The starting design is a nanobody against a GntR family DNA-binding transcriptional regulator from Micrococcales. Nothing here has been assayed: all structures and effects on binding are a model's predictions.

Target: MVSNDEVRPAGLTVDLTARVGDQVFRALRTAIVNGELPEGYRLRIRDLADELGTSVMPVREAIRRLEEIGLAEAVPYRGAVVKQLTGEELLNIYGVRRLLEVEAARAGVPHVDGATLEAAESEFTALELAITEQRAVDYLDRDEALLTLLYGASGNPVLVETITALWLRCRNYKIVGATQELTAGHPENLSLYQRQLLDAVASGDADAAGEVTAASIDAAIERIRTAFAG

Starting nanobody: EVQLVESGGGVVQPGGSLRLSCAASGSSIRFSVLAWYRQAPGKQRELVALIGIFGTTYSADSVKGRFTISRVNAKDTVYLQMNSLRPEDTALYYCYMSLNVLPREPAYWGQGTLVTVSS

Predicted complex (target, then binder):
């Protein structure tokens, strides 16, 4: 079959068209998400280029992309740094998260099938192991995977993608908080809301799922207000 | 296409040492998170050690102080130095490579190399 669409070059696909700039961007984003580059970390272009084995141009481009999505910021006389969120910025992000995540939880409940619930229960088991082993980043990864399964049942990929972008923006704050709670707090409280959410979903109770989600985020908002009240 | 090939496994006495290697082909490792996992008979696969893109490491409590993960980007190779080996370390050891730890991102696994610790 000869197609009029044969202008698509097969030999210039993923392996050859993957730009070093995109690879650098994904690497820096991953390092931020994993806590390897904490808030305020100075993104020195030459040092990063040396460490990643690349030239400076793709690093500069990657940093610009990080700034566009709110993971890096330009600071006078310091260049780019990993974004440091203010209490006000955190409250604004969490306020929007509350609106979107409550809706995602509620809308998902009628459409969560047995396989999805089983997968979410598996993520919860892994989440509890991460708590026991004091692995804060893995705890957060398991939490986000669990929630993505449940919110994905809403059938609205724009909603889920928007929520995920907000999670990325507040990720460094979440890592610090989870680390503090795992080392000094009452770790049994770290899985309470996830357990309640799974129970609400298993019973088909969309209102309860929304209420648990709101309560979880409201508790986090109160912690933010307390931490930044000075 | 990305392929991960482990080597360096074998039989060793308690208290001995082994160095596992994982060679990557089809992609550079310089932009990736790398890890070693293991699976003992009848048990779930577990994370042993992880090394970030910029060299930050994590080791499971069960191996902390005994196992050291490292990477040599110029060779596209990740290593696991295993010292003071115990019978409990007997397992199939797998190399893992990912650009992102998020569950929806691509991940690559090796076929595994067997480590047996017995007298």
């Amino acid at each position: 079959m000869v197609s009029n669409d044969e202008v698509r070059p097969a030999g210039l696909t993923v392996d050859l068209t993957a730009r070093v700039g995109d690879q650098v961007f994904r690497a820096l984003r991953t390092a931020i998400v994993n806590g390897e580059l904490p808030e305020g970390y100075r993104l020195r272009i030459r040092d990063l280029a040396d460490e990643l084995g690349t030239s400076v141009m793709p690093v500069r481009e990657a940093i610009r992309r990080l700034e566009e999505i709110g993971l890096a910021e330009a600071v006078p006389y310091r260049g780019a740094v990993v974004k440091q969120l203010t209490g006000e910025e955190l409250l604004n992000i969490y306020g929007v998260r509350r609106l979107l995540e409550v809706e995602a939880a509620r809308a998902g409940v009628p459409h969560v099938d047995g396989a999805t619930l089983e997968a979410a229960e598996s993520e919860f088991t892994a989440l509890e192991l991460a708590i026991t082993e004091q692995r804060a980043v893995d705890y957060l990864d398991r939490d986000e995977a669990l929630l993505t399964l449940l919110y994905g049942a809403s059938g609205n990929p724009v909603l889920v993608e928007t929520i995920t972008a907000l999670w990325l923006r507040c990720r460094n704050y979440k890592i610090v908080g989870a680390t503090q709670e795992l080392t000094a707090g009452h770790p049994e409280n770290l899985s309470l809301y996830q357990r309640q959410l799974l129970d609400a979903v298993a019973s088909g109770d969309a209102d309860a799922a929304g209420e648990v989600t709101a309560a979880s985020i409201d508790a986090a908002i109160e912690r933010i207000r307390t931490a930044f009240a000075g | 296409e990305v392929q991960l090939v482990e080597s360096g496994g074998g039989v060793v006495q308690p208290g001995g040492s082994l160095r596992l290697s994982c060679a990557a082909s089809g992609s550079s490792i310089r932009f990736s998170v790398l890890a070693w996992y293991r699976q003992a008979p009848g048990k779930q696969r577990e994370l042993v050690a992880l090394i970030g893109i910029f060299g930050t490491t994590y080791s499971a409590d069960s191996v902390k102080g005994r196992f050291t993960i490292s990477r040599v980007n110029a060779k596209d190779t990740v290593y696991l130095q295993m010292n003071s080996l115990r019978p409990e370390d007997t397992a199939l050891y797998y190399c893992y490579m990912s650009l992102n730890v998020l569950p929806r991102e691509p991940a690559y696994w090796g076929q595994g190399t067997l480590v047996t610790v017995s007298s």

Numbering runs sequentially along each chain, not by an antibody scheme. In CDR2, F54 sits among target L28, A31, L37, L48 and L52, while the backbone from I53 to T56 hydrogen-bonds to target E36. In CDR1, F31 rests on target Q23, V24, A27 and L52. CDR3 reaches target T30 and A145.

## Variant 1: F54H, V101H

Together, F54H and V101H are predicted to destabilize the complex severely. The variant cannot be placed reliably, so its contacts are unknown. A smaller, polar histidine plausibly suits the target's leucine-rich pocket less well than F54, though either edit could contribute.

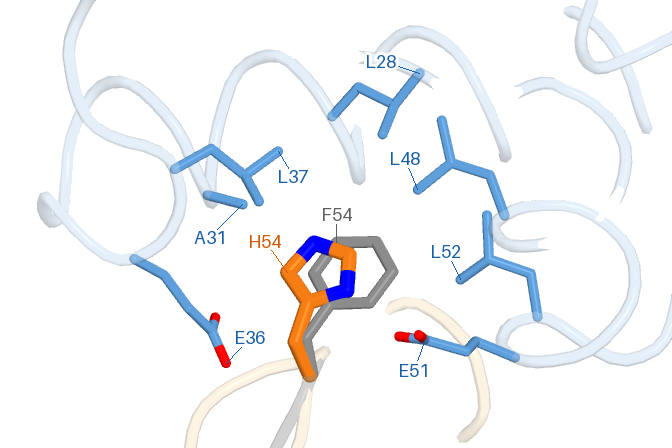
F54H overlaid on the earlier pose near target L28, L37, L48 and L52, with the old side chain gray, the new orange and the target blue. The close-ups each come from a single predicted structure, whose polar contacts are dashed; the discussion ignores those that don't recur across predictions.

## Variant 2: R30Y, I53V, L99S

With R30Y, I53V and L99S, the nanobody is expected to be a much weaker binder. Y30 lies against target L52 and G53 but lacks arginine's hydrogen bond to the latter's backbone. The shorter V53 loses target A27 and T30, S99 loses a backbone hydrogen bond to target T30, and the pose shifts.

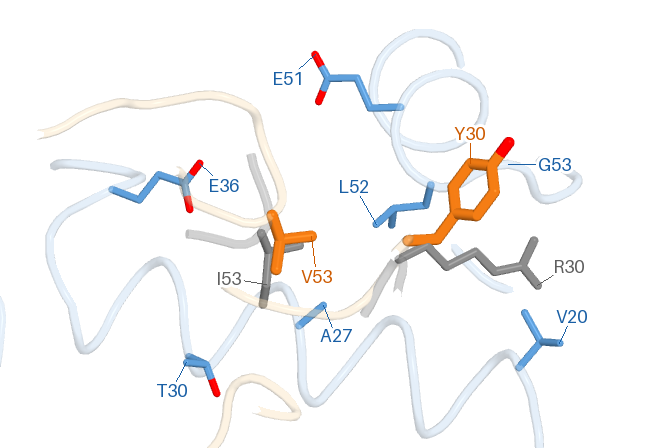
I53V and R30Y with target A27, T30, E36, L52 and G53.

## Variant 3: V33I, V101K

The pairing of V33I and V101K is computed to be favorable. Both valines only graze the target, whereas I33 packs against target T30 and N34. K101 forms a salt bridge with target D141 and a hydrogen bond to target N34, which may outweigh the nearby positive charge of target R171. This variant becomes the incumbent, the design on which further edits are made.

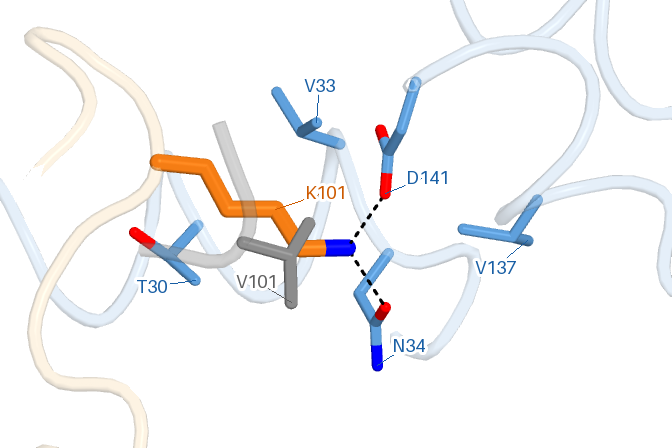
V101K with target V33, N34 and D141.

## Variant 4: F54M, R104A

Combining F54M with R104A is predicted to be damaging. Methionine keeps target L37 and L48 but loses target L28, A31 and L52, suggesting that a flexible chain fills the pocket less fully than a ring. A104 removes a like-charge approach to target R142, but any relief appears insufficient.

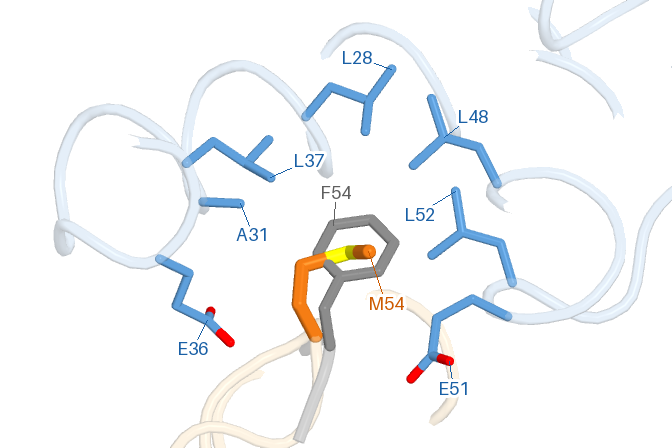
F54M with target L28, A31, L37, L48 and L52.

## Variant 5: S28I, Y58T, L99I

S28I, Y58T and L99I are jointly predicted to stabilize the complex. I28 brushes target Q23, and the smaller T58 preserves tyrosine's contact with target R135. I99 restores a backbone hydrogen bond to target T30, and neighboring N100 gains a hydrogen bond to target R29. CDR3 may be better seated, but no single edit can take the credit. All three join the incumbent.

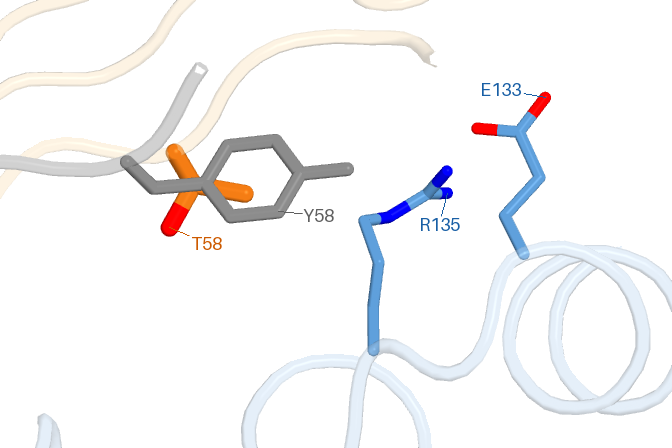
Y58T with target E133 and R135.

## Variant 6: F31I, T58D, N100T

The set F31I, T58D and N100T is computed to be unfavorable. D58 makes a salt bridge with target R135, but I31 loses the ring's contacts with target A27 and T54, and T100 gives up the hydrogen bond to target R29. The pose also moves. One new charge pair seems not to repay these losses.

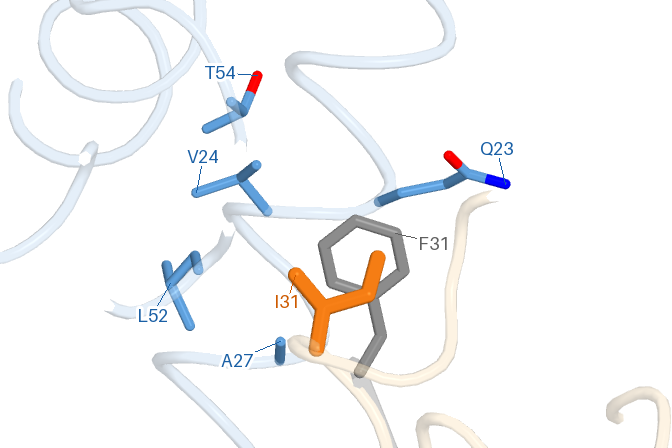
F31I with target Q23, A27, L52 and T54.

## Variant 7: I29F, I53V

A nanobody carrying I29F and I53V is expected to be a weaker binder. Position 29 makes no lasting target contact with either side chain. V53 keeps its backbone bond to target E36 but no longer reaches target A27, T30 and A31, making the missing methyl group the likelier cause.

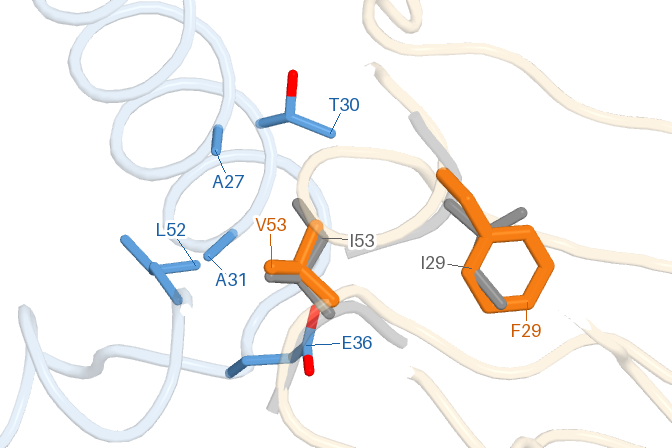
I53V and I29F with target A27, T30, A31 and E36.

## Variant 8: I53Y, F54Y, L102M

I53Y, F54Y and L102M are predicted to be highly damaging, and no dependable pose emerges. L102 only skims target R29 in the incumbent, so suspicion falls on the tyrosines. Y53 may crowd the target helix, and Y54 may push a hydroxyl into nonpolar surroundings.

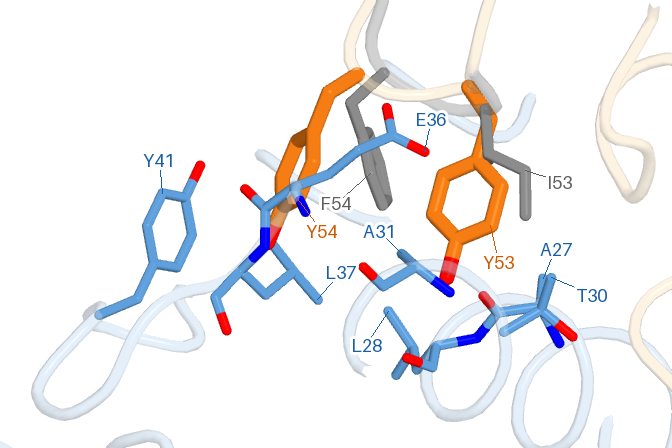
F54Y and I53Y overlaid on the earlier pose near target A27, L28, A31, L37 and Y41.

## Variant 9: S27G, P106G

Introducing S27G and P106G is predicted to be advantageous. Neither position holds a target contact before or after, so direct contacts do not explain the result. Glycine's flexibility may let CDR3 resettle: N100 now meets target R26 and L102 meets target V33 and T164, while P103 leaves target E144 and T148. The incumbent takes both edits.

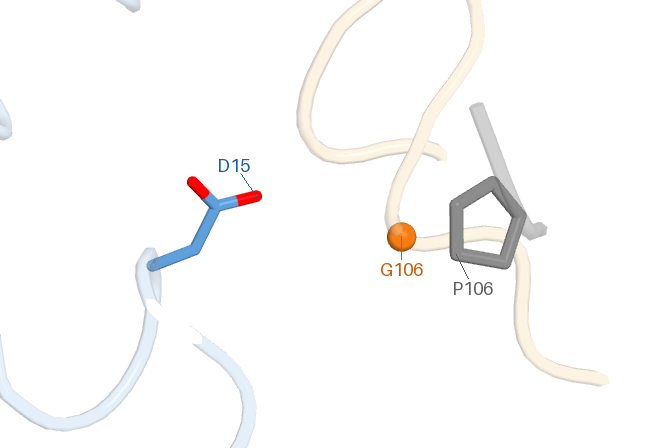
P106G with target D15.

## Variant 10: I33M, I53Q

The pair I33M and I53Q is computed to be strongly unfavorable. In the incumbent, these isoleucines together cover target A27, T30 and N34. The variant's placement is too uncertain to interpret, but longer, more flexible side chains, one of them polar, may fit that surface poorly.

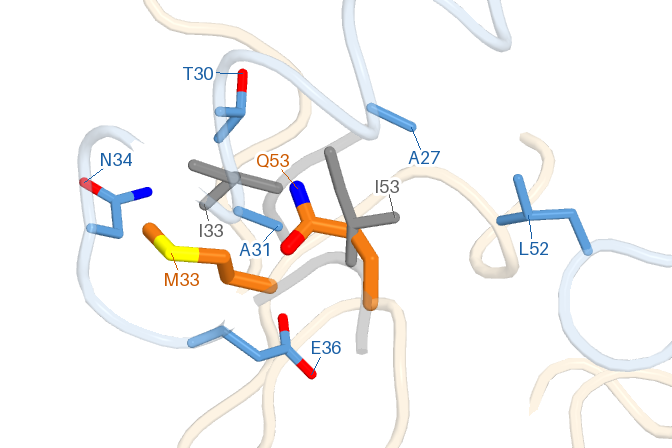
I53Q and I33M with target A27, T30, N34 and E36.

## Variant 11: I33V, Y108H

I33V with Y108H is predicted to destabilize the complex greatly. Back at valine, position 33 scarcely reaches target T30 and N34, and CDR3 loses packing against target D141 and T164. Position 108 has no persistent contact either way, which points toward I33V, although an indirect effect of the histidine remains possible.

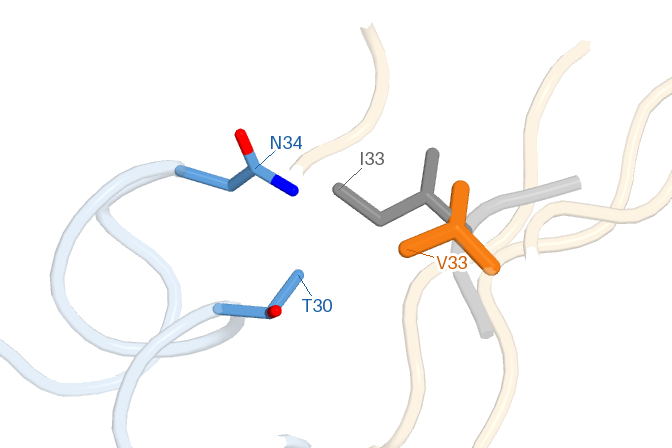
I33V with target T30 and N34.

## Variant 12: I33Y, F54L, I99E

With I33Y, F54L and I99E, the design is expected to be a far weaker binder. Y33 adds hydrogen bonds to target N34 and E36, and E99 turns packing against target R26 into a salt bridge. However, L54 loses target L28 and E51, G55 loses its backbone bond to target E36, and the nanobody shifts. The new polar contacts apparently cannot make up for a disturbed CDR2.

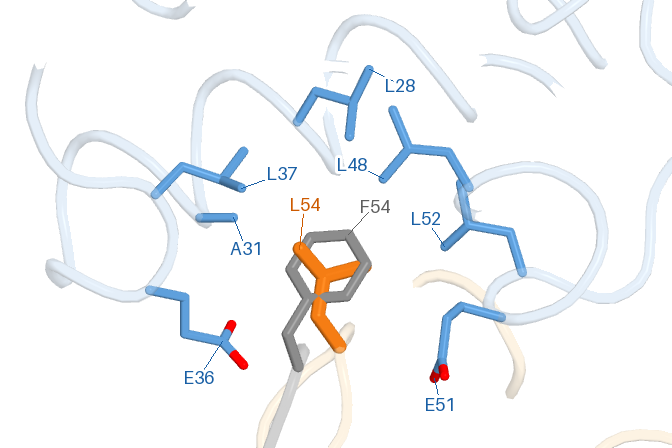
F54L with target L28, A31, L37, L48, E51 and L52.

## Variant 13: L50F, I99L

L50F plus I99L is computed to be unfavorable. F50 presses on target N34, which leucine only grazes, but I33 loses that same contact, perhaps displaced by the ring. Both L99 and N100 lose packing against target R26, suggesting that the branching at position 99 matters.

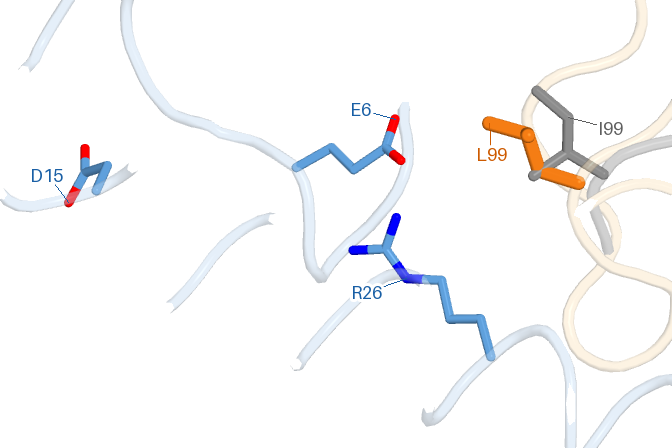
I99L with target E6, D15 and R26.

## Variant 14: I33S, G55R

I33S and G55R together are predicted to destabilize the complex. S33 hydrogen-bonds to target N34, and R55 adds a salt bridge with target E51. Isoleucine's packing against target T30 and N34 disappears, however, as does the R30 hydrogen bond to target G53. Polar contacts must compete with water and may be a poor exchange here.

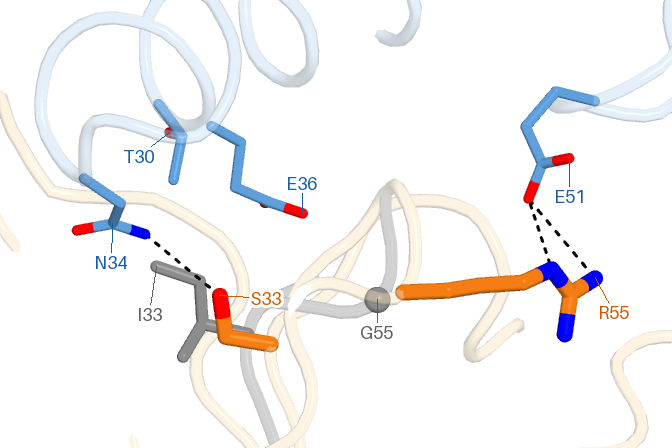
I33S and G55R with target T30, N34, E36 and E51.

## The final design

Variant 9 is the best design and is expected to be a much stronger binder than the start, with a confidently modelled interface. It carries S27G, S28I, V33I, Y58T, L99I, V101K and P106G.

Final nanobody: EVQLVESGGGVVQPGGSLRLSCAASGGIIRFSILAWYRQAPGKQRELVALIGIFGTTTSADSVKGRFTISRVNAKDTVYLQMNSLRPEDTALYYCYMSINKLPREGAYWGQGTLVTVSS

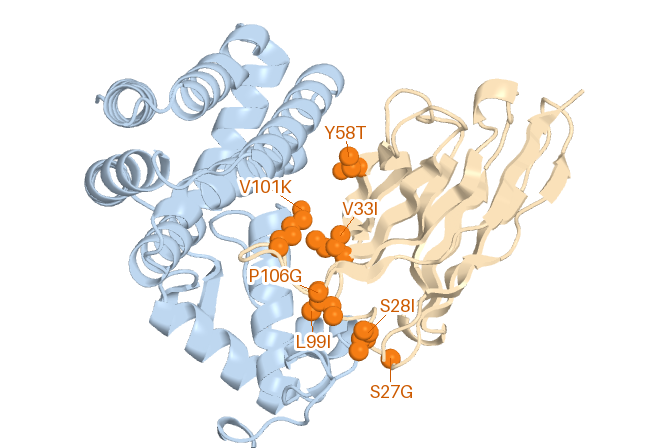
The final complex, with the target pale blue, the nanobody pale orange and side chains that differ from the start as orange spheres.

## What this target wants

Because every variant combines edits, the preferences of single positions are inferred. The predictions favor a hydrophobic center: phenylalanine at binder position 54 in the target's leucine-rich pocket, another at 31 beside it, and isoleucines at 33 and 53 against the helix bearing target T30. The CDR2 backbone should keep its hydrogen bonds to target E36.

In CDR3, they favor I99 against target R26, N100 bonded to target R29 and a positive K101 paired with target D141. Glycine at binder position 106 may help L102 settle against target V33, T164, W167 and L168.

They disfavor replacing F54, making binder positions 33 or 53 smaller, bulkier or more polar, and gaining salt bridges or hydrogen bonds at the cost of this central packing.